Student: The target is a BrnT family toxin from Collinsella tanakaei.

Target sequence: MLRFEWSQNKSEANLVKHGIDFAEATAHWSDPYGLVMPSNRRGERRYSLYARHSGAVWTAAYTMRGDIIRVITVCRATRWEAAEYDRYRFER

Starting minibinder: MSPAEVRAAAREIFSEFYRATLQPILKPEFYLDDDEDEEDAGNLTKEETAAQMIAAFRAFRESLDPEERRFLKDFSEEDFREKLEELLQ

The predicted pose of the binder on its target:
């Protein structure tokens, strides 16, 4: 069972800016074709998840605190990121 | 090495460039600390973002080691400019 945490203020801001709050975005980690890409710049190890949800590809930034997924932000994937999701799914 | 293998190697080099350099420009909020405000992530126009990405590409090209340069020798700044729409969309 996946466990999540986040700043509630950031989740509310994300809903306003990007059209999804973090509670809804937790479903993205259940995509069996989800693509995790490391992005550990500037010290803390960070990850990007590319996941399909409701017909669109989304990109999430998160980190791990033990077994807990700490959600930082979630937005629609760029066209390039969506193509990478499809490429890795098909070409792996 | 086949043309397809060269394209695949070039794509992996570009994917590393994307993660290390372009993503922080495109999605600065991905790199904020938990206690930082999203308003501090910046608010560039599309044009300003593209200009920063082009500058980053120029620096990337100058930083390539010989093996990377071999795989990317035919990927010009003009080719990158054509890719910008895909990256910004």
């Amino acid at each position: 069972m996946l466990r999540f945490e986040w700043s509630q203020n950031k989740s509310e801001a994300n809903l306003v800016k990007h059209g999804i709050d973090f509670a809804e975005a937790t479903a993205h980690w259940s995509d069996p074709y989800g693509l995790v890409m490391p992005s550990n710049r500037r010290g803390e190890r960070r990850y990007s998840l590319y996941a399909r949800h409701s017909g669109a590809v989304w990109t999430a930034a998160y980190t791990m605190r033990g077994d807990i997924i700490r959600v930082i932000t979630v937005c629609r994937a760029t066209r390039w990121e969506a193509a990478e999701y499809d490429r890795y799914r098909f070409e792996r | 090495m086949s043309p397809a293998e060269v394209r695949a190697a070039a794509r992996e080099i570009f994917s590393e460039f994307y993660r290390a350099t372009l993503q922080p420009i495109l999605k600065p909020e991905f790199y904020l600390d938990d206690d930082e405000d999203e308003e501090d992530a910046g608010n560039l126009t599309k044009e300003e973002t593209a200009a920063q990405m082009i500058a980053a590409f120029r620096a990337f090209r100058e930083s390539l080691d010989p093996e990377e340069r071999r795989f990317l020798k035919d990927f010009s700044e003009e080719d990158f400019r054509e890719k910008l729409e895909e990256l910004l969309q």

Every structure and outcome here is a computed prediction, with nothing measured in a lab. What does p.Ala20Glu do in the first round?

Tutor: Predicted affinity stays about level. Ala20, in the binder's first helix, has no steady contact, whereas glutamate hydrogen-bonds to target Asn40. That bond brings no evident benefit, so the starting sequence remains the working design.

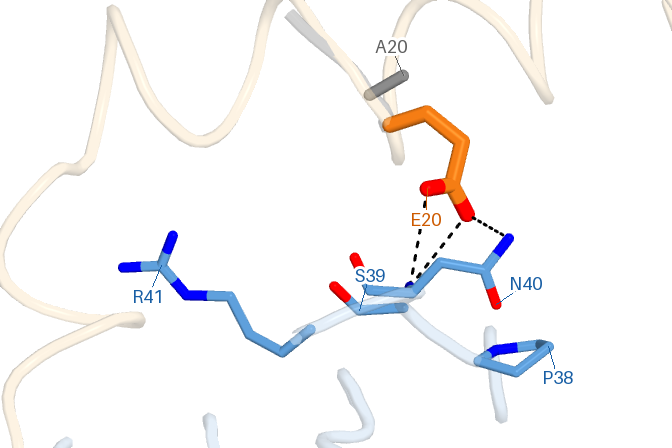
p.Ala20Glu near target Asn40 and Arg41, with the old side chain gray, the new one orange and target residues blue. Dashes in these pictures mark polar contacts in a single prediction; the text goes by what most predictions agree on, which may be fewer bonds.

Student: What about p.Phe30Leu + p.Asp33Pro + p.Asp79Gln + p.Glu85Phe?

Tutor: Predicted affinity rises, and this becomes the working design. In the binder's loop, Leu30 keeps phenylalanine's backbone bond to target Arg46 and its packing against Thr59, Ala61 and Thr73, but lets go of Ala60 and Cys75. Pro33 gives up a backbone bond to target Lys10. Positions 79 and 85, in the third helix, make no steady contact before or after. Binder Gln23 switches from target Ser48 to Glu81, and binder Tyr18 gains a hydrogen bond to Thr78. No single mutation can take the credit.

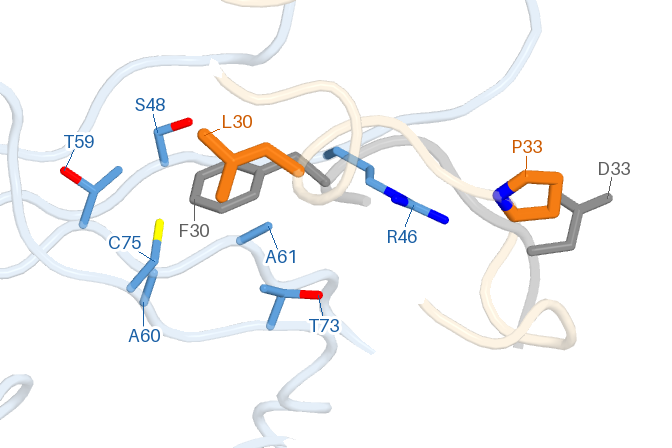
p.Phe30Leu and p.Asp33Pro with target Arg46, Thr59, Ala61 and Thr73.

Student: And p.Glu38Asp in the loop?

Tutor: There is little change in predicted affinity, and it is not kept. Glu38 forms a salt bridge with target Lys17 and a hydrogen bond with His18. The shorter aspartate rests against Lys10 instead, suggesting those bonds are dispensable.

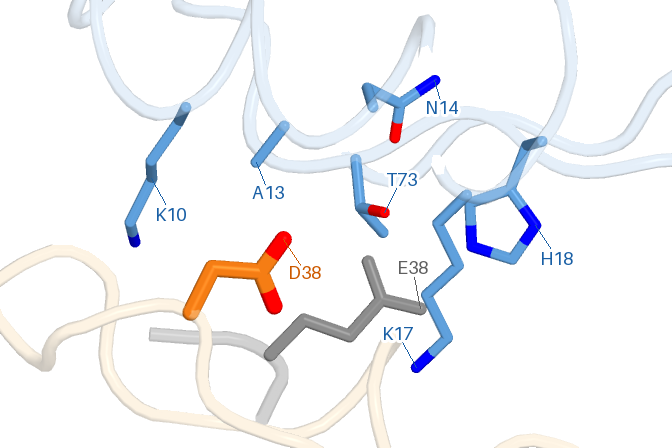
p.Glu38Asp beside target Lys10, Lys17 and His18.

Student: How does p.Tyr31His + p.Leu32Thr + p.Glu38Gln + p.Gln89Asp fare?

Tutor: Predicted affinity falls, so the working design stands. His31 loses tyrosine's packing and backbone bond with target Arg41, and Gln38 disengages from Lys17 and His18. Thr32 preserves the backbone bond to Arg46, while Asp89, at the binder's end, gains a salt bridge to target Arg79. Losing Tyr31 may be the cost, but it is not isolated.

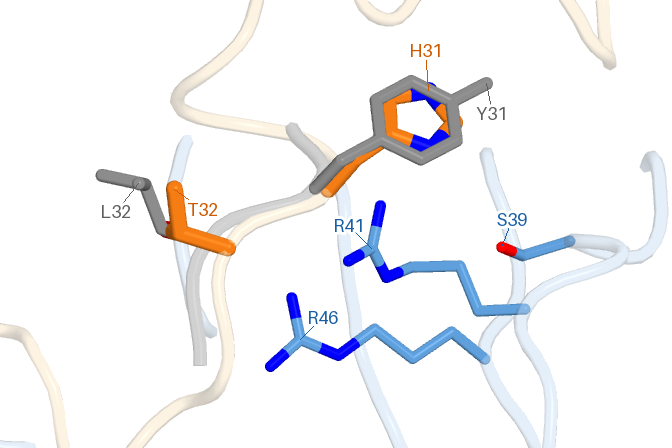
p.Tyr31His and p.Leu32Thr near target Ser39, Arg41 and Arg46.

Student: What happens with p.Lys83Ile in the third helix?

Tutor: It raises predicted affinity and is carried forward. The lysine only grazes target Trp80, and isoleucine has no steady contact. Binder Arg11 now lies against Trp80, so the benefit may be indirect.

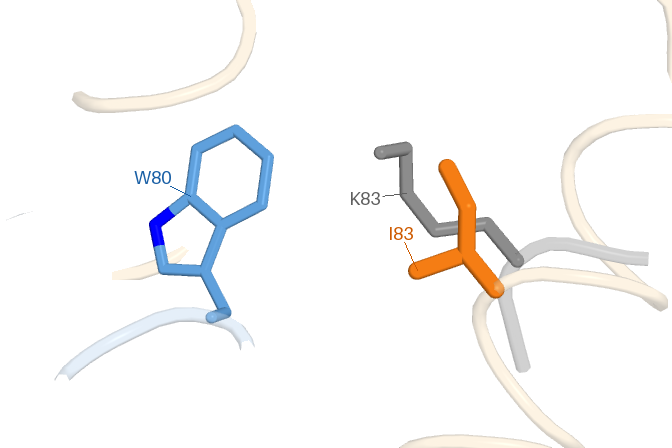
p.Lys83Ile near target Trp80.

Student: And p.Met53Leu in the second helix?

Tutor: Predicted affinity rises sharply, and Leu53 joins the working design. Neither side chain engages the target. Elsewhere, binder Gln23 gains a hydrogen bond to target Tyr50, and binder Phe75 and Gln79 settle against Trp80. Leucine may help the helices sit together more favorably, though that is an inference.

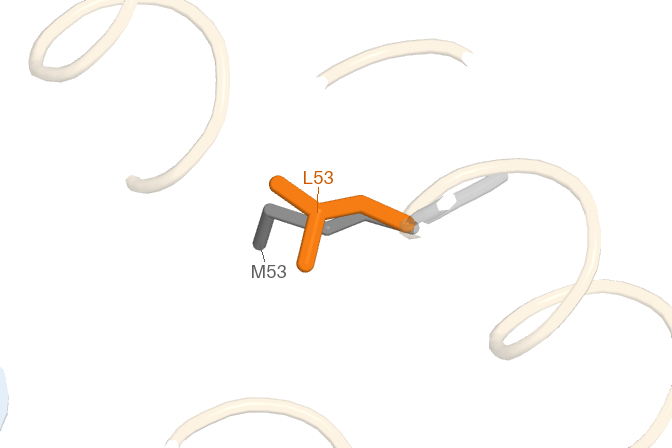
p.Met53Leu, with no target residue close enough to draw.

Student: What does p.Glu38Gly do?

Tutor: Predicted affinity holds steady, and Glu38 stays. Glycine has no side chain to reach target Lys17 and His18, but binder Glu29 takes over both bonds, which may compensate.

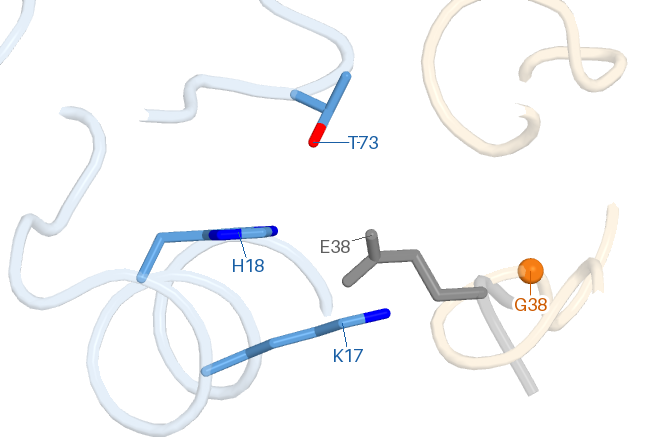
p.Glu38Gly near target Lys17 and His18.

Student: How about p.Arg11Ile in the first helix?

Tutor: A steep fall in predicted affinity rules it out. Arg11 packs against target Trp80 and Arg87 and forms a salt bridge with Glu84. Isoleucine merely brushes Arg87. Binder Glu12 and Ser15 also lose their bonds to Arg87 and Glu84, so a branched, nonpolar residue seems to unsettle this polar network.

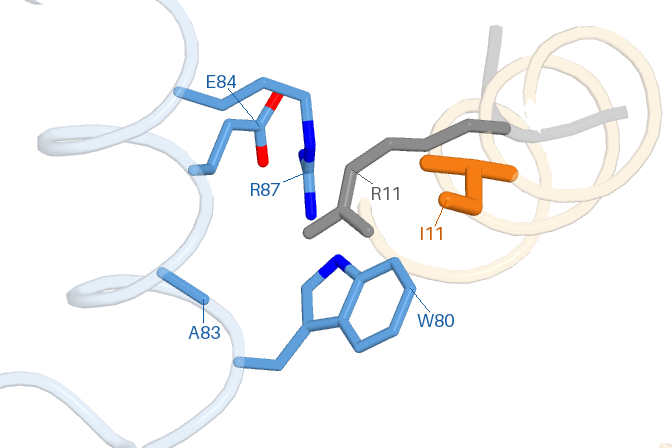
p.Arg11Ile facing target Trp80, Glu84 and Arg87.

Student: What about p.Tyr18Ala, further along that helix?

Tutor: Predicted affinity falls a long way, and Tyr18 stays. Its ring lies against target Trp80 and Glu81, and it hydrogen-bonds to Thr78 and Glu81. Alanine offers neither ring nor hydroxyl, and no reliable binding arrangement emerges, suggesting that the tyrosine is an anchor.

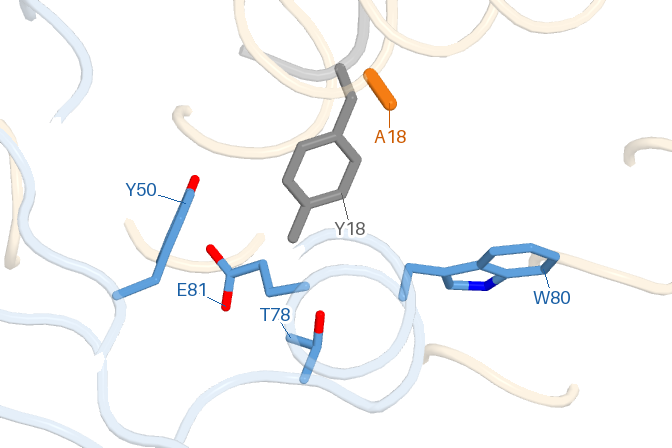
p.Tyr18Ala beside target Thr78, Trp80 and Glu81.

Student: And p.Gln79Trp in the third helix?

Tutor: Predicted affinity hardly moves, so it is not adopted. Glutamine touches target Trp80, and the larger tryptophan also reaches target Arg79 and Ala83. Binder Arg11 loses its contact with Trp80, perhaps offsetting the extra packing.

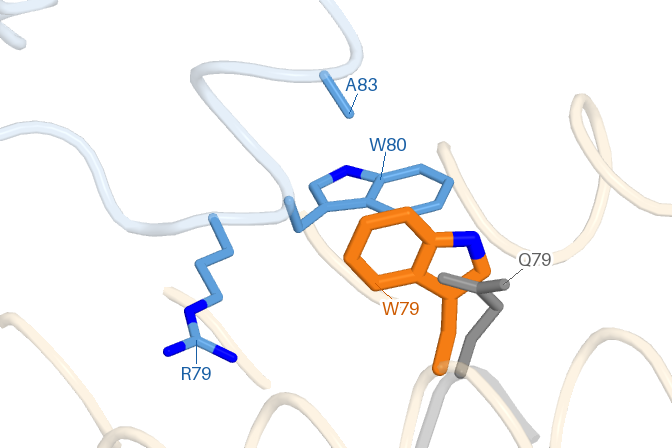
p.Gln79Trp with target Arg79, Trp80 and Ala83.

Student: What comes of p.Gln23Tyr in the first helix?

Tutor: Predicted affinity falls heavily, and Gln23 is retained. Its amide hydrogen-bonds to target Tyr50 and Glu81. With tyrosine, the binder cannot be placed with confidence. A bulky ring probably cannot reproduce those bonds in the space available.

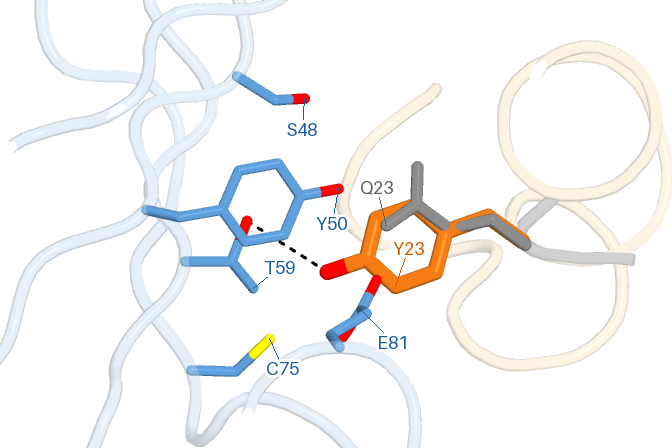
p.Gln23Tyr near target Tyr50 and Glu81.

Student: How does p.Arg11Asn + p.Arg19Tyr + p.Leu30Arg + p.Pro33Gln turn out?

Tutor: The fall in predicted affinity is large, and none is kept. The binder shifts on the target. Asn11 touches target Arg87 but loses Glu84 and Trp80. Tyr19 keeps arginine's contact with Met37 and adds Tyr50, while Gln33 leaves Arg41. Arg30 abandons Arg46 and the Thr59, Ala61 and Thr73 patch for a salt bridge with Glu81. A charge plausibly suits that patch poorly, but the blame cannot be divided.

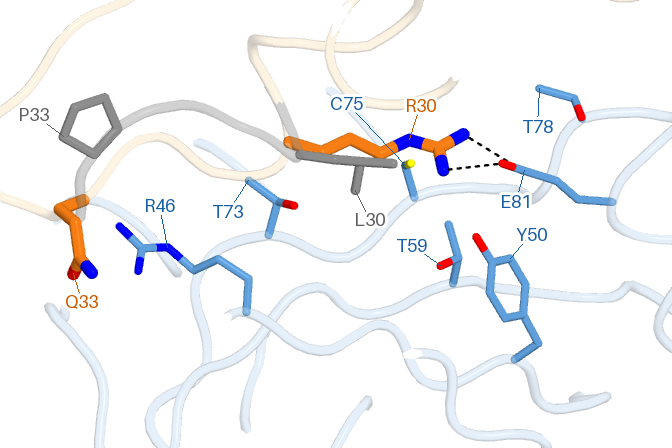
p.Leu30Arg and p.Pro33Gln with target Arg46, Thr59, Thr73 and Glu81.

Student: And p.Glu86Asp in the third helix?

Tutor: Predicted affinity is much the same, so Glu86 stays. Glutamate rests on target Thr78 and Arg79 and hydrogen-bonds to the latter's backbone. Aspartate forms a salt bridge with Arg79 instead, apparently a fair exchange, although binder Gln23 loses its bond to Tyr50.

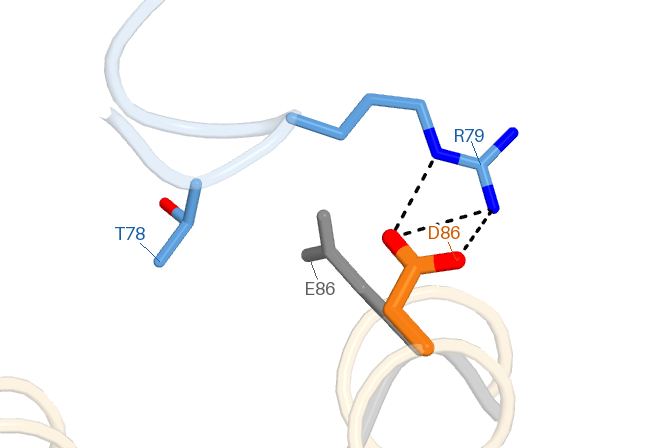
p.Glu86Asp beside target Thr78 and Arg79.

Student: What about p.Phe14Met + p.Leu30Phe + p.Pro33Tyr + p.Glu86Asp?

Tutor: Together they lower predicted affinity greatly and are discarded. Phe30 regains target Ala60 and Cys75, Tyr33 contacts Arg42 in place of Arg41, and Asp86 holds Arg79 but loses Thr78. Met14 scarcely reaches target Trp80, where phenylalanine packs, and binder Arg11 and Phe75 lose it too. That exposure of Trp80 may contribute.

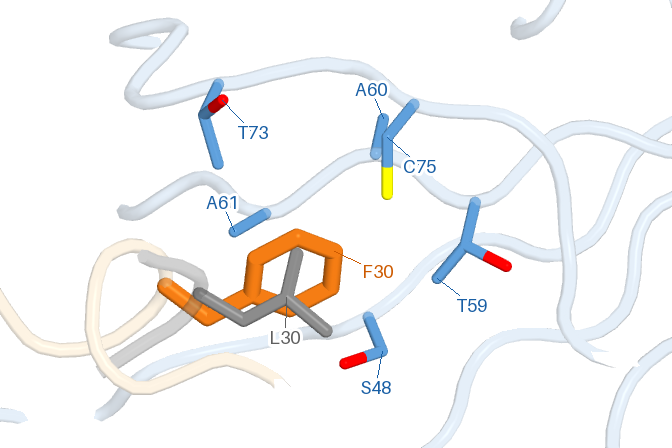
p.Leu30Phe against target Thr59, Ala60, Ala61, Thr73 and Cys75.

Student: What does p.Phe14Met do alone?

Tutor: It leaves predicted affinity essentially unchanged and is not adopted. Here methionine packs against target Trp80 as phenylalanine does, so a flexible hydrophobic side chain seems adequate. The previous fall therefore probably involves the loop mutations or the combination.

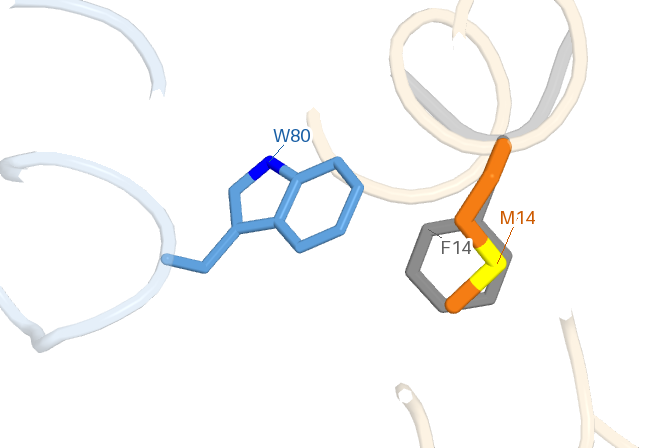
p.Phe14Met next to target Trp80.

Student: And p.Gln23Glu?

Tutor: Predicted affinity falls sharply, so Gln23 stays. The bonds to target Tyr50 and Glu81 disappear, and a negative charge now sits near Glu81. Glutamate has nearly the same shape as glutamine, which points to repulsion and the lost hydrogen-bond donor as the cause.

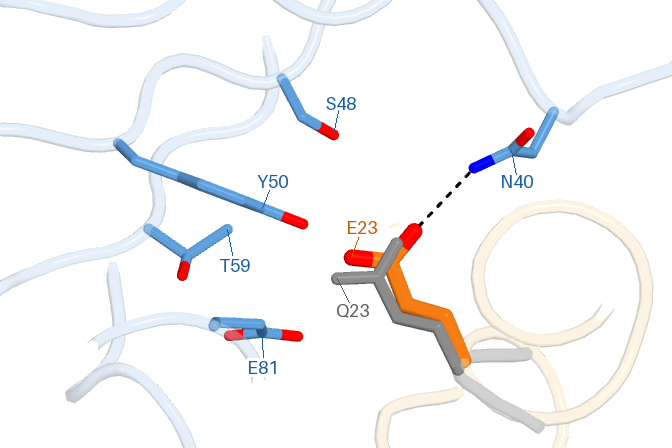
p.Gln23Glu near target Tyr50 and Glu81.

Student: How does p.Arg11Gln + p.Glu12Gln + p.Ser15Arg + p.Tyr18Met fare?

Tutor: It brings a large fall in predicted affinity and is set aside. The original residues hold the first helix against target Thr78, Trp80, Glu81, Glu84 and Arg87. With the replacements, no dependable arrangement is found. Losing Tyr18 is a suspect, given the alanine result, but the others may contribute.

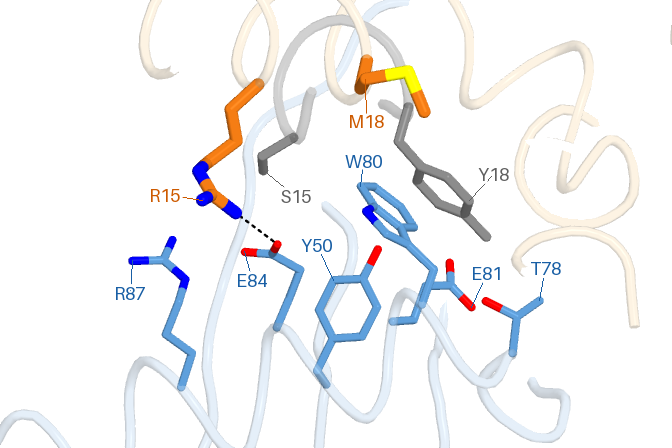
p.Tyr18Met and p.Ser15Arg with target Trp80, Glu81, Glu84 and Arg87.

Student: What about p.Arg11Gln by itself?

Tutor: Predicted affinity stays about even, and Arg11 remains. Glutamine loses target Trp80 but still touches Arg87, and it replaces the salt bridge to Glu84 with a hydrogen bond. Set beside isoleucine, this suggests that a polar link to Glu84 matters more than a positive charge.

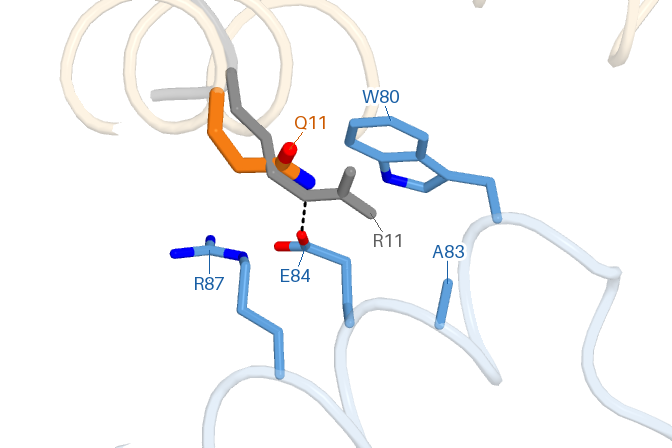
p.Arg11Gln facing target Trp80, Glu84 and Arg87.

Student: And p.Glu12Leu + p.Ser15Ala + p.Leu32Phe + p.Glu86Asn?

Tutor: Predicted affinity falls steeply, leaving the working design as it is. Leu12 loses the salt bridge to target Arg87, Ala15 loses the hydrogen bond to Glu84, and Asn86 only skims Arg79. Phe32 keeps the backbone bond to Arg46. The combined loss of polar contacts is a likely cause, though none is isolated.

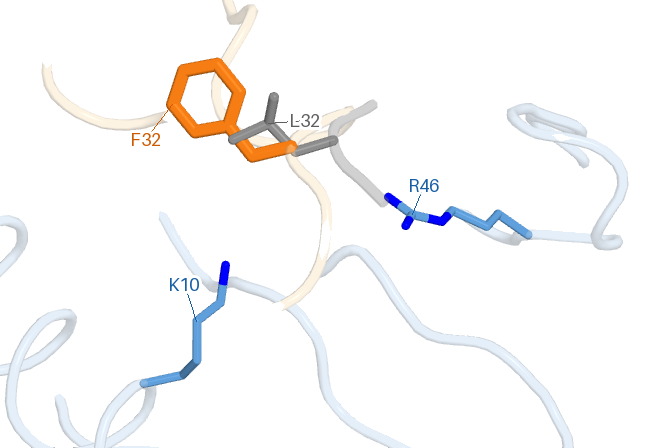
p.Leu32Phe near target Lys10 and Arg46.

Student: Which design is best overall?

Tutor: The one carrying p.Phe30Leu + p.Asp33Pro + p.Met53Leu + p.Asp79Gln + p.Lys83Ile + p.Glu85Phe. Its predicted affinity is far above the starting design's, and its interface is modelled with confidence.

Its sequence is: MSPAEVRAAAREIFSEFYRATLQPILKPELYLPDDEDEEDAGNLTKEETAAQLIAAFRAFRESLDPEERRFLKDFSEEQFREILFELLQ

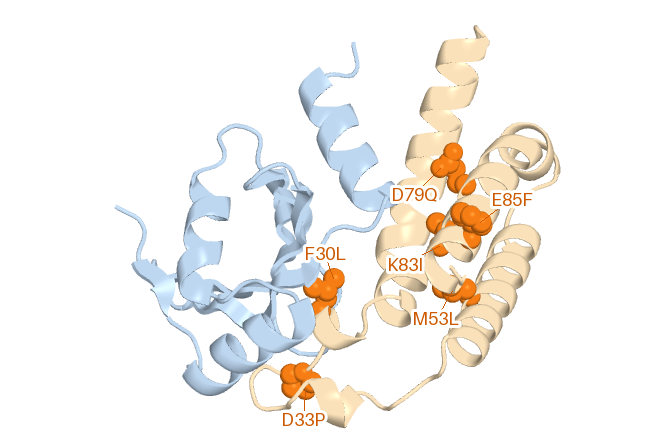
The whole complex, with the target pale blue, the binder pale orange and side chains that differ from the start as orange spheres.

Student: So what does this target want from a binder?

Tutor: The predictions favor a first helix matched to the target's Trp80, Glu81, Glu84 and Arg87. On the binder, that means tyrosine at 18, glutamine at 23, a hydrophobic residue such as phenylalanine or methionine at 14, and arginine or glutamine at 11 to reach Glu84. Glu12 and Ser15 appear to support that network, though they change only in combinations.

In the loop, the favored design places hydrophobic Leu30 against target Thr59, Ala61 and Thr73, with backbone bonds to Arg46. Binder Lys27 pairs with target Glu81, and binder Asp34 with Arg65 and Arg70, but neither is varied. Either acid serves at binder position 86, position 38 is tolerant, and Leu53 and Ile83 help without steady target contact.

The predictions argue against alanine at 18, a bulky ring or negative charge at 23, isoleucine at 11 and, less certainly, a charge at 30. An added contact, as at 20 or 79, need not raise predicted affinity.